The target is a bacterial DUF559 domain-containing protein.

Target sequence: MKPLARQMRREPTAAENRLWQRLKNKQILGYKFRRQHAIDRFIVDFICNQAQLVIEVDGEIHDYTQQQDGIRQEFLESLGLRVIRFRNEEVLEHIDGVVEEIVRYLEQNPTP

Starting antibody Fv, with each chain numbered sequentially: VH: EVQLVESGGGLVQPGGSLRLSCAASGYDLSYGQINWVRQAPGKGLEWMGWITADIDRTIYADSVKGRFTFSLDTSKSTAYLQMNSLRAEDTAVYYCARLHVFDDGNYWGQGTLVTVSS VL: DIQMTQSPSSLSASVGDRVTITCKASQNINKRLAWYQQKPGKAPKALIYSASNLASGVPYRFSGSGSGTDFTLTISSLQPEDFATYYCQQHYRGRVTFGQGTKVEIK

Predicted starting complex, target first:
Amino acid sequence: MKPLARQMRREPTAAENRLWQRLKNKQILGYKFRRQHAIDRFIVDFICNQAQLVIEVDGEIHDYTQQQDGIRQEFLESLGLRVIRFRNEEVLEHIDGVVEEIVRYLEQNPTP
Amino acid sequence: EVQLVESGGGLVQPGGSLRLSCAASGYDLSYGQINWVRQAPGKGLEWMGWITADIDRTIYADSVKGRFTFSLDTSKSTAYLQMNSLRAEDTAVYYCARLHVFDDGNYWGQGTLVTVSS
Amino acid sequence: DIQMTQSPSSLSASVGDRVTITCKASQNINKRLAWYQQKPGKAPKALIYSASNLASGVPYRFSGSGSGTDFTLTISSLQPEDFATYYCQQHYRGRVTFGQGTKVEIK
């Protein structure tokens, strides 16, 4: 059993469900997003392989997991993934702005 | 415990082809990356690239791009390295490896020797 | 690609000596650097990850430091089992580069 346990899949939050309604079915520029996608021992909230873009929707800060968050971030970046983060309230209250930001990342991907 | 075992090395003539295998145990190839690293006799380590299933991505080092192909068969827990148009400078020990950025994710096979010689 | 330059290429030292090996990146890689030890006929073994974090089971005489472009591996008191070649490795933004290696020989 590894020291860093495999992340377990859990029920999506309200914010995750709200964002998924805007991402699903290639609705944004024809890009396919997947939700709750496993990468190594981690599960990311949303990923678009075509754009190498990971989207995380954070509901709270876990003080005792900050080192683990740093390691996870370094790992995802070592795969060449771009990771962007939104707070739950941003998604729930400002969904159009969140989608615009995602569109900017999708349009401004100059290199793999 | 994670184990990676390379096989398929041997003697091959210049211009020839060879396929290496990397059998994994204790590790699900569906979740992560496999790197290929080679080391010519008496020389340093040279990264050749990596392949993943979980993000469906393959990256090649420039030195092997176009001549070498990585693939995965996750149902057989095996990664493959297809080498074409081999040259003398491809003579090396070939390793498959997990080169994770954290402590418990770094694993190497024992290597398999490929000799390219007339 | 990011170039990784190690110094020195080789050194000879006595048991008990303090050994310092440096690695310089051609551009800022933050702390995205690992150190490996390789003994003859064996696969490399990770010593240090994220520039300064000691891998499990690695003796405390090994330490790493640095950020940005300049990194150091230190062996505080060289032991006979430390005869090996040492490599730094960057993993910034999806590609990997190794330094050319530093061979440490025991006098």
């Amino acid at each position: 059993m590894k020291p860093l346990a495999r992340q377990m899949r859990r029920e999506p939050t309200a914010a995750e469900n709200r964002l998924w309604q805007r991402l699903k079915n290639k609705q944004i520029l024809g890009y396919k997003f997947r939700r709750q996608h496993a990468i190594d021992r981690f599960i990311v909230d949303f990923i678009c392989n075509q754009a190498q873009l990971v989207i995380e929707v954070d509901g709270e800060i876990h003080d005792y997991t900050q080192q683990q968050d740093g390691i996870r971030q370094e790992f995802l970046e070592s795969l060449g993934l771009r990771v962007i983060r939104f707070r739950n309230e941003e998604v729930l209250e400002h969904i159009d702005g969140v989608v615009e930001e995602i569109v900017r990342y999708l349009e401004q991907n100059p290199t793999p | 415990e994670v184990q990676l075992v390379e096989s398929g090395g041997g003697l091959v003539q210049p211009g020839g082809s060879l396929r290496l295998s990397c059998a994994a145990s204790g590790y699900d190839l569906s979740y992560g990356q496999i790197n290929w690293v080679r080391q010519a006799p008496g020389k340093g380590l040279e990264w050749m690239g990596w392949i993943t299933a979980d993000i469906d991505r393959t990256i090649y080092a420039d030195s092997v791009k176009g001549r070498f192909t990585f693939s995965l068969d996750t149902s057989k827990s095996t990664a493959y390295l297809q080498m074409n148009s081999l040259r003398a400078e491809d003579t090396a020990v070939y390793y498959c490896a997990r080169l994770h950025v954290f402590d418990d994710g770094n694993y190497w096979g024992q290597g398999t020797l490929v000799t390219v010689s007339s | 690609d990011i170039q990784m330059t190690q110094s020195p290429s080789s050194l000879s030292a006595s048991v008990g000596d303090r050994v310092t090996i440096t690695c310089k990146a051609s551009q800022n890689i933050n702390k995205r650097l690992a150190w490996y030890q390789q003994k003859p006929g064996k696969a490399p073994k990770a010593l240090i990850y994220s520039a300064s974090n000691l891998a499990s089971g690695v003796p405390y005489r090994f330490s790493g430091s640095g950020s940005g472009t300049d990194f150091t591996l230190t062996i505080s008191s060289l032991q006979p089992e430390d005869f090996a070649t040492y490599y730094c490795q960057q993993h910034y933004r999806g590609r990997v580069t190794f330094g050319q290696g530093t061979k440490v020989e025991i006098k």

All structures and binding outcomes here are computed predictions, not experimental measurements.

The first candidate is heavy Arg98→Lys, in CDR-H3, where the arginine forms a salt bridge with target Asp40 and lies near the like charge of target Arg41. It is expected to bind about as well as the starting design, which remains the parent sequence. Lysine keeps both the salt bridge and the unfavorable neighbor, so the positive charge seems sufficient here.

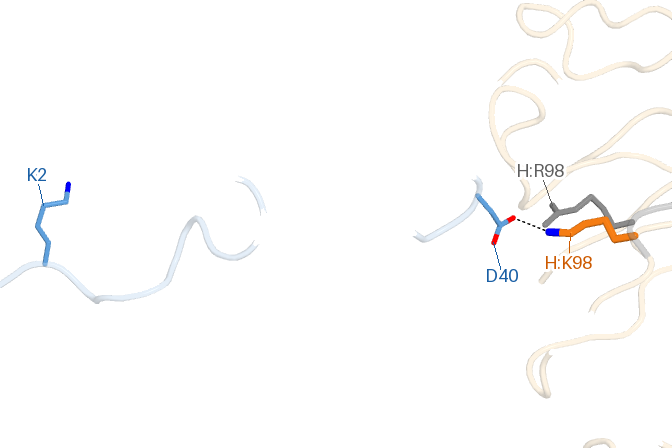
Heavy Arg98→Lys, with the old side chain in gray, the new one in orange, and target Lys2 and Asp40 in blue. Here and below, any dashes link polar atoms that lie close in one sampled model; the description keeps to bonds found in a majority of the models.

Heavy Asp56→Val changes a CDR-H2 residue with no stable target contact. The candidate is expected to be a weaker binder and is dropped. Valine makes no lasting contact either, so the interface offers no explanation, though a branched side chain may suit the loop's shape less well.

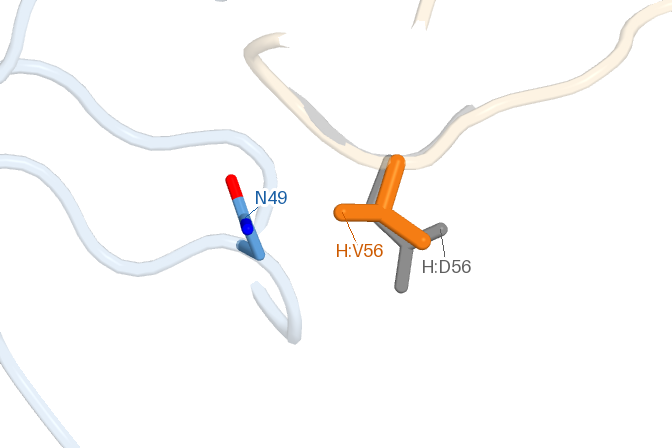
Heavy Asp56→Val, shown with target Asn49.

Next comes heavy Tyr31→Thr + heavy His100→Phe. In CDR-H1, Tyr31 rests against target Arg6, Ala38 and Asp40, while in CDR-H3, His100 hydrogen-bonds to target Asp40 and touches Phe75. A stronger binder is expected, and this becomes the parent sequence. Heavy Thr31 makes a backbone-to-backbone hydrogen bond with target Asp40, and heavy Phe100 has no settled contact in this model. Light Tyr49 gains packing against target Ile71, and light Arg32 loses its salt bridge to target Glu74. The smaller threonine may let the backbones approach, but neither change can be credited separately.

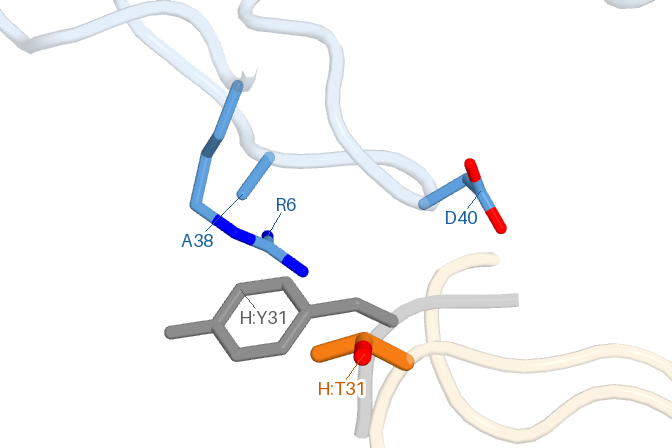
Heavy Tyr31→Thr, shown with target Arg6, Ala38 and Asp40.

Heavy Arg98→Lys + light Arg95→Lys alters the salt-bridge partner of target Asp40 and a CDR-L3 residue with no regular contact. This candidate is expected to be a weaker binder, so the parent sequence stands. Each lysine behaves like the arginine it replaces, but light Tyr49 comes away from target Ile71. A small shift in the loops could be responsible.

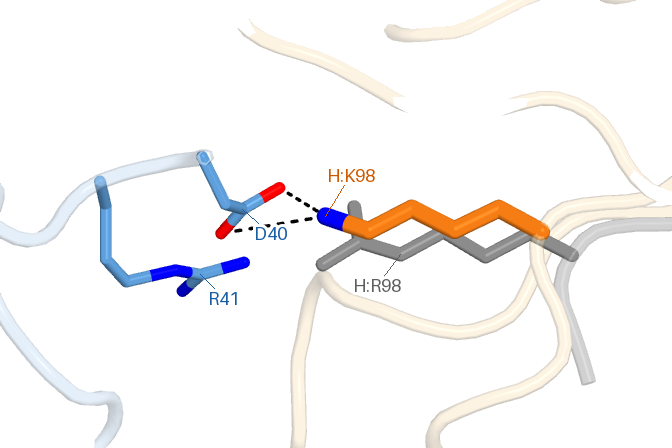
Heavy Arg98→Lys, shown with target Asp40 and Arg41.

Heavy Ile55→Gly removes a CDR-H2 side chain that lies against target Ile39, Leu79 and Leu81, at a position whose backbone hydrogen-bonds to target Asn49. The expected result is a weaker binder, and the change is discarded. Glycine only grazes target Asn49, and neighboring heavy Asp54 loses its hold on target His37, Ile39 and Asp40, although light Arg32 regains its bridge to target Glu74. Isoleucine probably anchors the loop by filling this hydrophobic patch.

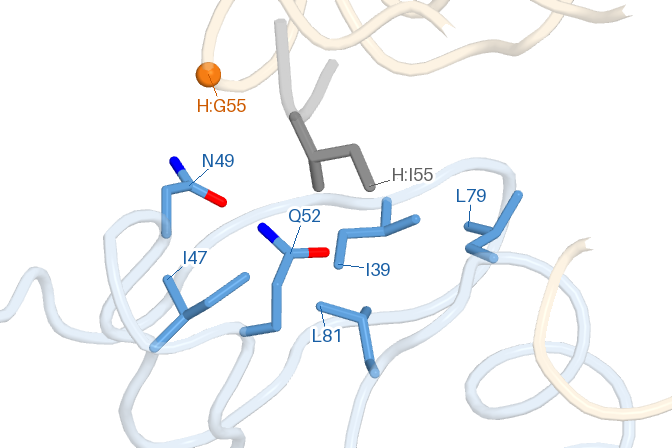
Heavy Ile55→Gly, shown with target Ile39, Ile47, Asn49, Gln52, Leu79 and Leu81.

Light Arg93→Asn changes a CDR-L3 residue that only brushes target Glu77 and Gly80. Predicted binding is essentially level, and the parent sequence is kept. Asparagine sits just as loosely, suggesting that this side chain contributes little. Adjacent light Gly94 loses its backbone hydrogen bonds to target Glu77 and Ser78 without an evident net cost.

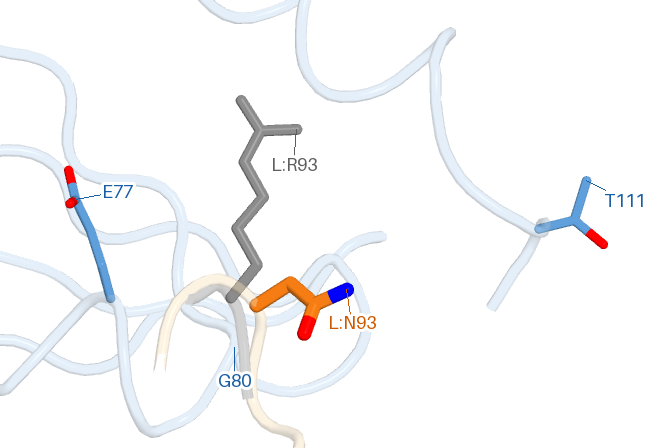
Light Arg93→Asn, shown with target Glu77 and Gly80.

In heavy Phe102→Arg + light Leu33→Ile, the CDR-H3 phenylalanine starts out nestled among target Arg41, Phe42, Ile71 and Phe75, while the CDR-L1 leucine scarcely reaches target Glu74. The candidate is expected to be a much weaker binder and is set aside. Heavy Arg102 merely skims that pocket and light Ile33 has no stable contact, though light Arg32 again bridges to target Glu74. A positive charge in a largely hydrophobic site beside target Arg41 is the likelier problem, but the pair does not isolate it.

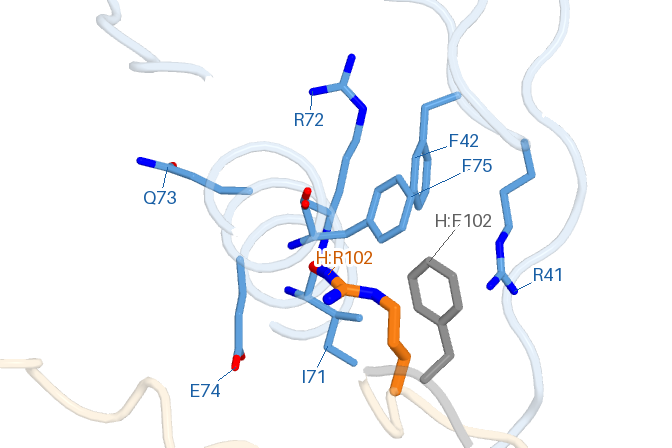
Heavy Phe102→Arg, shown with target Arg41, Phe42, Ile71 and Phe75.

Heavy Gln33→Trp + heavy Trp50→Tyr changes residues in CDR-H1 and CDR-H2 that both lean on target Leu79. A far weaker binder is expected, and neither change is kept. Heavy Trp33 reaches target Asp40, Phe75 and Leu79, and heavy Tyr50 both touches Leu79 and hydrogen-bonds to its backbone. These added contacts do not explain the decline, although the bulky new tryptophan may crowd the site.

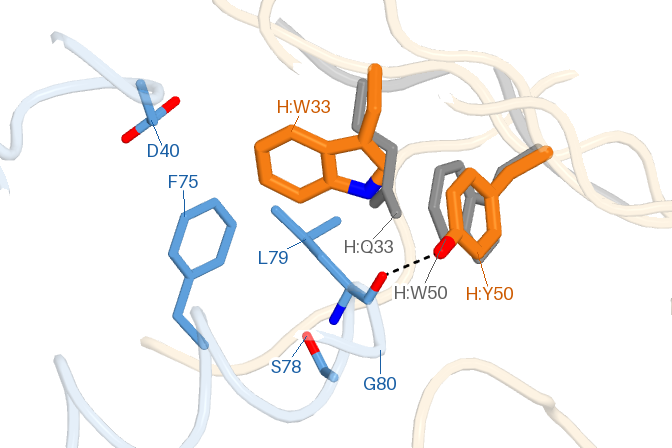
Heavy Gln33→Trp + heavy Trp50→Tyr, shown with target Asp40, Phe75, Ser78 and Leu79.

Light Gly94→Thr adds a side chain where the CDR-L3 backbone hydrogen-bonds to the backbone of target Glu77 and Ser78. This is expected to be a much weaker binder, leaving the parent sequence in place. Threonine trades those bonds for packing against target Leu79, and the interface rearranges. Heavy Asp103 gains a salt bridge to target Arg41, among other new contacts, but heavy Phe102 leaves that arginine, light Tyr49 leaves target Ile71, and light Ser50 loses its bond to target Glu74. Glycine probably permits a close approach to the helix end that threonine obstructs.

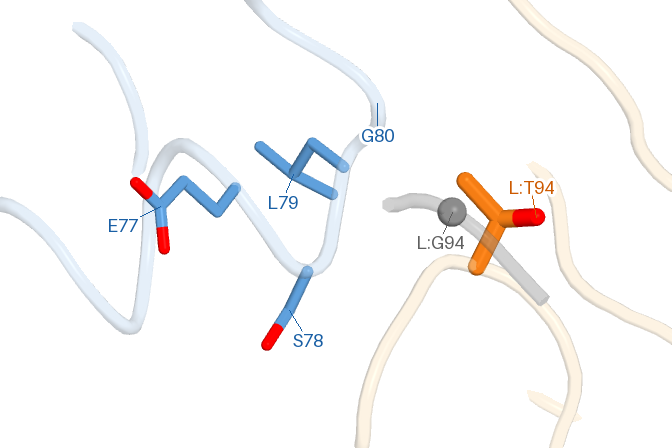
Light Gly94→Thr, shown with target Glu77, Ser78, Leu79 and Gly80.

Heavy Arg98→Lys is now tried alone on the current parent sequence, where the arginine still pairs with target Asp40 near Arg41. The candidate is expected to be a weaker binder and is not retained. Lysine preserves those interactions, so the contacts give no reason. A change that was neutral in the starting design appears to carry a cost alongside heavy Thr31 and Phe100, and it could account for the earlier double-lysine result.

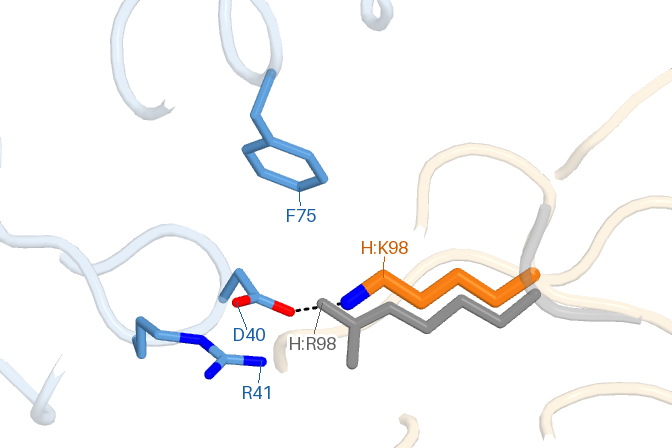
Heavy Arg98→Lys, shown with target Asp40, Arg41 and Phe75.

Heavy Arg57→Gln + light Ser50→Thr involves both chains. The CDR-H2 arginine lies along target Gln52 and hydrogen-bonds to it and to the backbone of target Leu79, while the CDR-L2 serine hydrogen-bonds to target Glu74. The candidate is expected to be a far weaker binder and is dropped. The model cannot place it on the target with confidence, so no new contacts can be read. Losing arginine's reach and charge is a plausible cause, though the serine change may contribute.

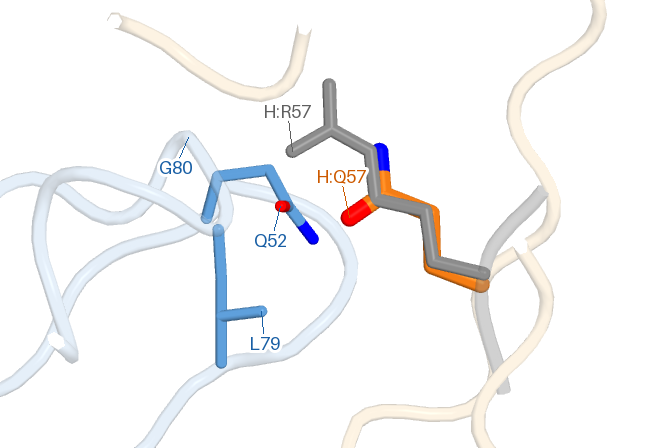
Heavy Arg57→Gln, shown with target Gln52, Leu79 and Gly80.

Heavy Phe102→Gly takes away the ring seated among target Arg41, Phe42, Ile71 and Phe75. A weaker binder is expected, so phenylalanine stays. Glycine retains only a faint contact with target Ile71. Together with the arginine variant, this suggests that the pocket needs a large nonpolar side chain.

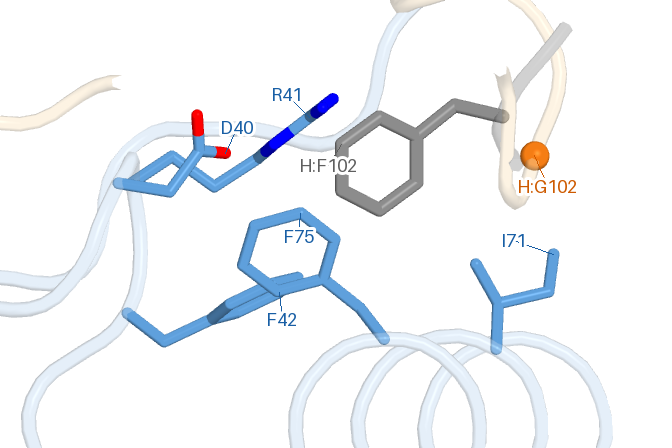
Heavy Phe102→Gly, shown with target Arg41, Phe42, Ile71 and Phe75.

Heavy Trp50→Asn replaces the indole that rests on target Leu79. This candidate is expected to be a weaker binder than the parent sequence, which carries on. Asparagine finds no stable contact, and light Tyr49 separates from target Ile71. A short polar side chain probably cannot cover the leucine as tryptophan does.

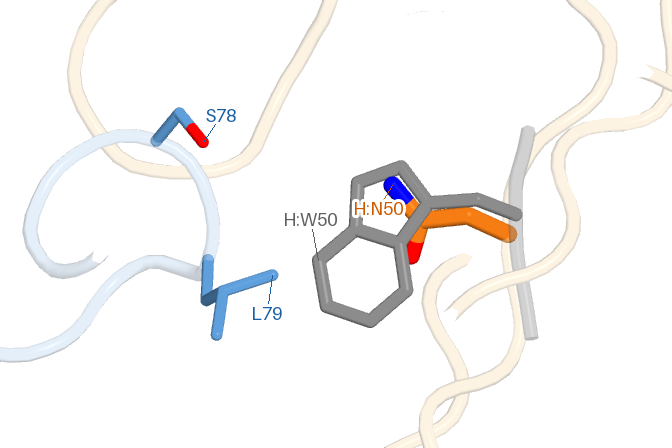
Heavy Trp50→Asn, shown with target Ser78 and Leu79.

Next is heavy Asp54→Asn + light Ser50→Asn. The CDR-H2 aspartate touches target Ile39, with a backbone hydrogen bond to His37 and a bond to the backbone of Asp40, and the serine bonds to target Glu74. An equally good binder is expected, so the parent sequence holds. Heavy Asn54 keeps the target His37 bond and now bonds to the backbone of Ala38, while light Asn50 simply touches target Glu74. Heavy Ile55 and Phe102 pick up target Ile47 and Asp40, respectively, and light Gly94 loses its bond to target Glu77. Gains and losses may cancel.

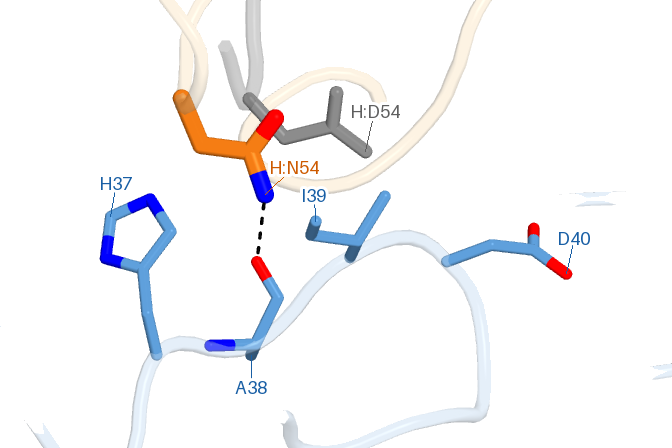
Heavy Asp54→Asn, shown with target His37, Ala38, Ile39 and Asp40.

Heavy Asp54→Ser changes only the aspartate that contacts target His37, Ile39 and Asp40. The candidate is expected to be a stronger binder and takes over as the parent sequence. Serine keeps just the backbone bond to target His37, so added contacts are not the explanation. Removing a negative charge near target Asp40 may help, but asparagine did that too, in a pair that brought no gain. Serine's smaller size may therefore also matter.

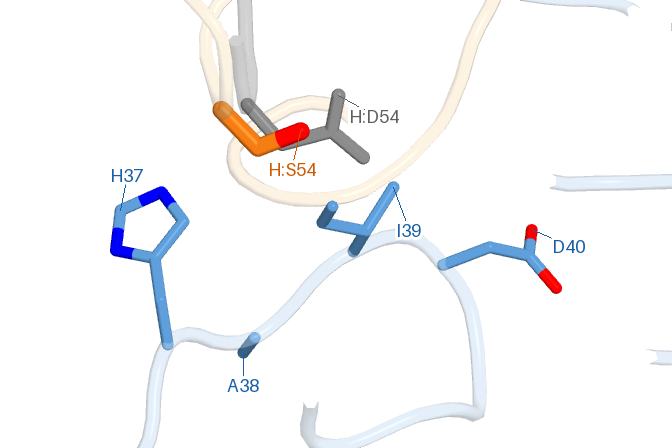
Heavy Asp54→Ser, shown with target His37, Ala38, Ile39 and Asp40.

Heavy Arg57→Lys revisits the residue that engages target Gln52 and the backbone of Leu79. Expected binding is about unchanged, and the parent sequence keeps its arginine. Lysine reproduces the packing and the hydrogen bonds, consistent with a need for a long, positively charged donor.

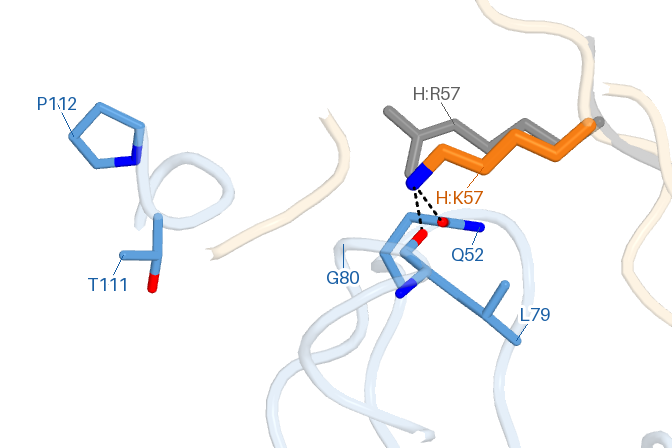
Heavy Arg57→Lys, shown with target Gln52, Leu79 and Gly80.

Heavy Phe100→Ser + light Ser50→Thr changes a ring that, in this parent sequence, lies against target Ile71, Glu74, Phe75 and Ser78, along with the serine bonded to Glu74. It is expected to be a weaker binder and is not adopted. Heavy Ser100 makes no lasting contact and light Tyr49 leaves target Ile71, although heavy Val101 moves onto target Glu74 and Phe75 and heavy Arg98 regains a salt bridge to target Asp40. Light Thr50 keeps the hydrogen bond, so the missing ring is the likelier cause. That also points, without proof, toward heavy Arg57→Gln in the earlier pair containing this threonine.

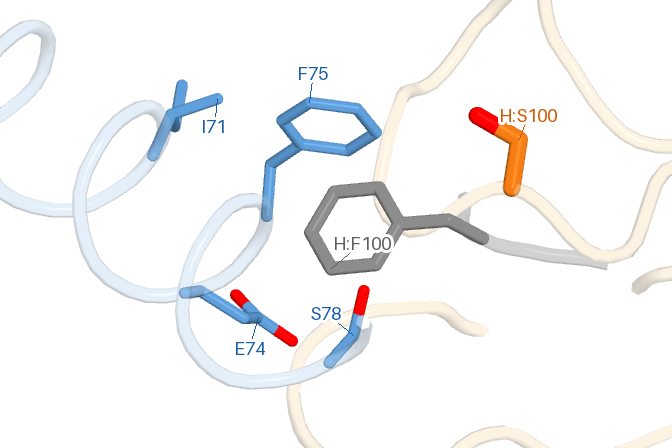
Heavy Phe100→Ser, shown with target Ile71, Glu74, Phe75 and Ser78.

The best design overall carries heavy Tyr31→Thr + heavy Asp54→Ser + heavy His100→Phe. It is expected to be a much stronger binder than the starting design, and its interface is modelled with confidence.

Final sequence: VH: EVQLVESGGGLVQPGGSLRLSCAASGYDLSTGQINWVRQAPGKGLEWMGWITASIDRTIYADSVKGRFTFSLDTSKSTAYLQMNSLRAEDTAVYYCARLFVFDDGNYWGQGTLVTVSS VL: DIQMTQSPSSLSASVGDRVTITCKASQNINKRLAWYQQKPGKAPKALIYSASNLASGVPYRFSGSGSGTDFTLTISSLQPEDFATYYCQQHYRGRVTFGQGTKVEIK

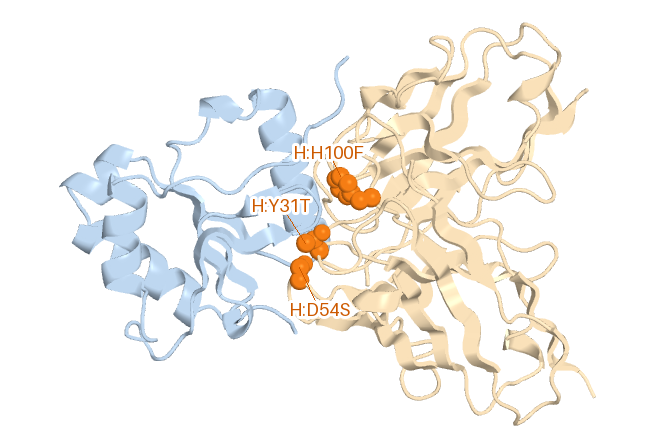
The final complex, with the target in pale blue, the binder in pale orange, and side chains that differ from the start as orange spheres.

For this target, the predictions favor nonpolar cover on its hydrophobic patches. Aromatic rings at heavy 102 and probably heavy 100 suit the surface around target Phe42, Ile71 and Phe75. Heavy Ile55 suits target Ile39, Leu79 and Leu81, with heavy Trp50 also covering Leu79.

Around these patches, the predictions favor small residues where the backbones meet: glycine at light 94 by target Glu77 and Ser78, serine at heavy 54 by target His37, and possibly threonine at heavy 31 by target Asp40. Heavy 57 accepts arginine or lysine for reaching target Gln52 and the Leu79 backbone. Arginine is the safer choice at heavy 98, even though its salt bridge is absent from the final model. Light 50 appears to accommodate small polar residues beside target Glu74, which light Arg32 and His91 also engage.

The predictions argue against stripping the hydrophobic anchors, placing a positive charge at heavy 102, putting a branched residue at light 94 or heavy 56, and combining tryptophan at heavy 33 with tyrosine at heavy 50, despite the extra contacts that pair makes.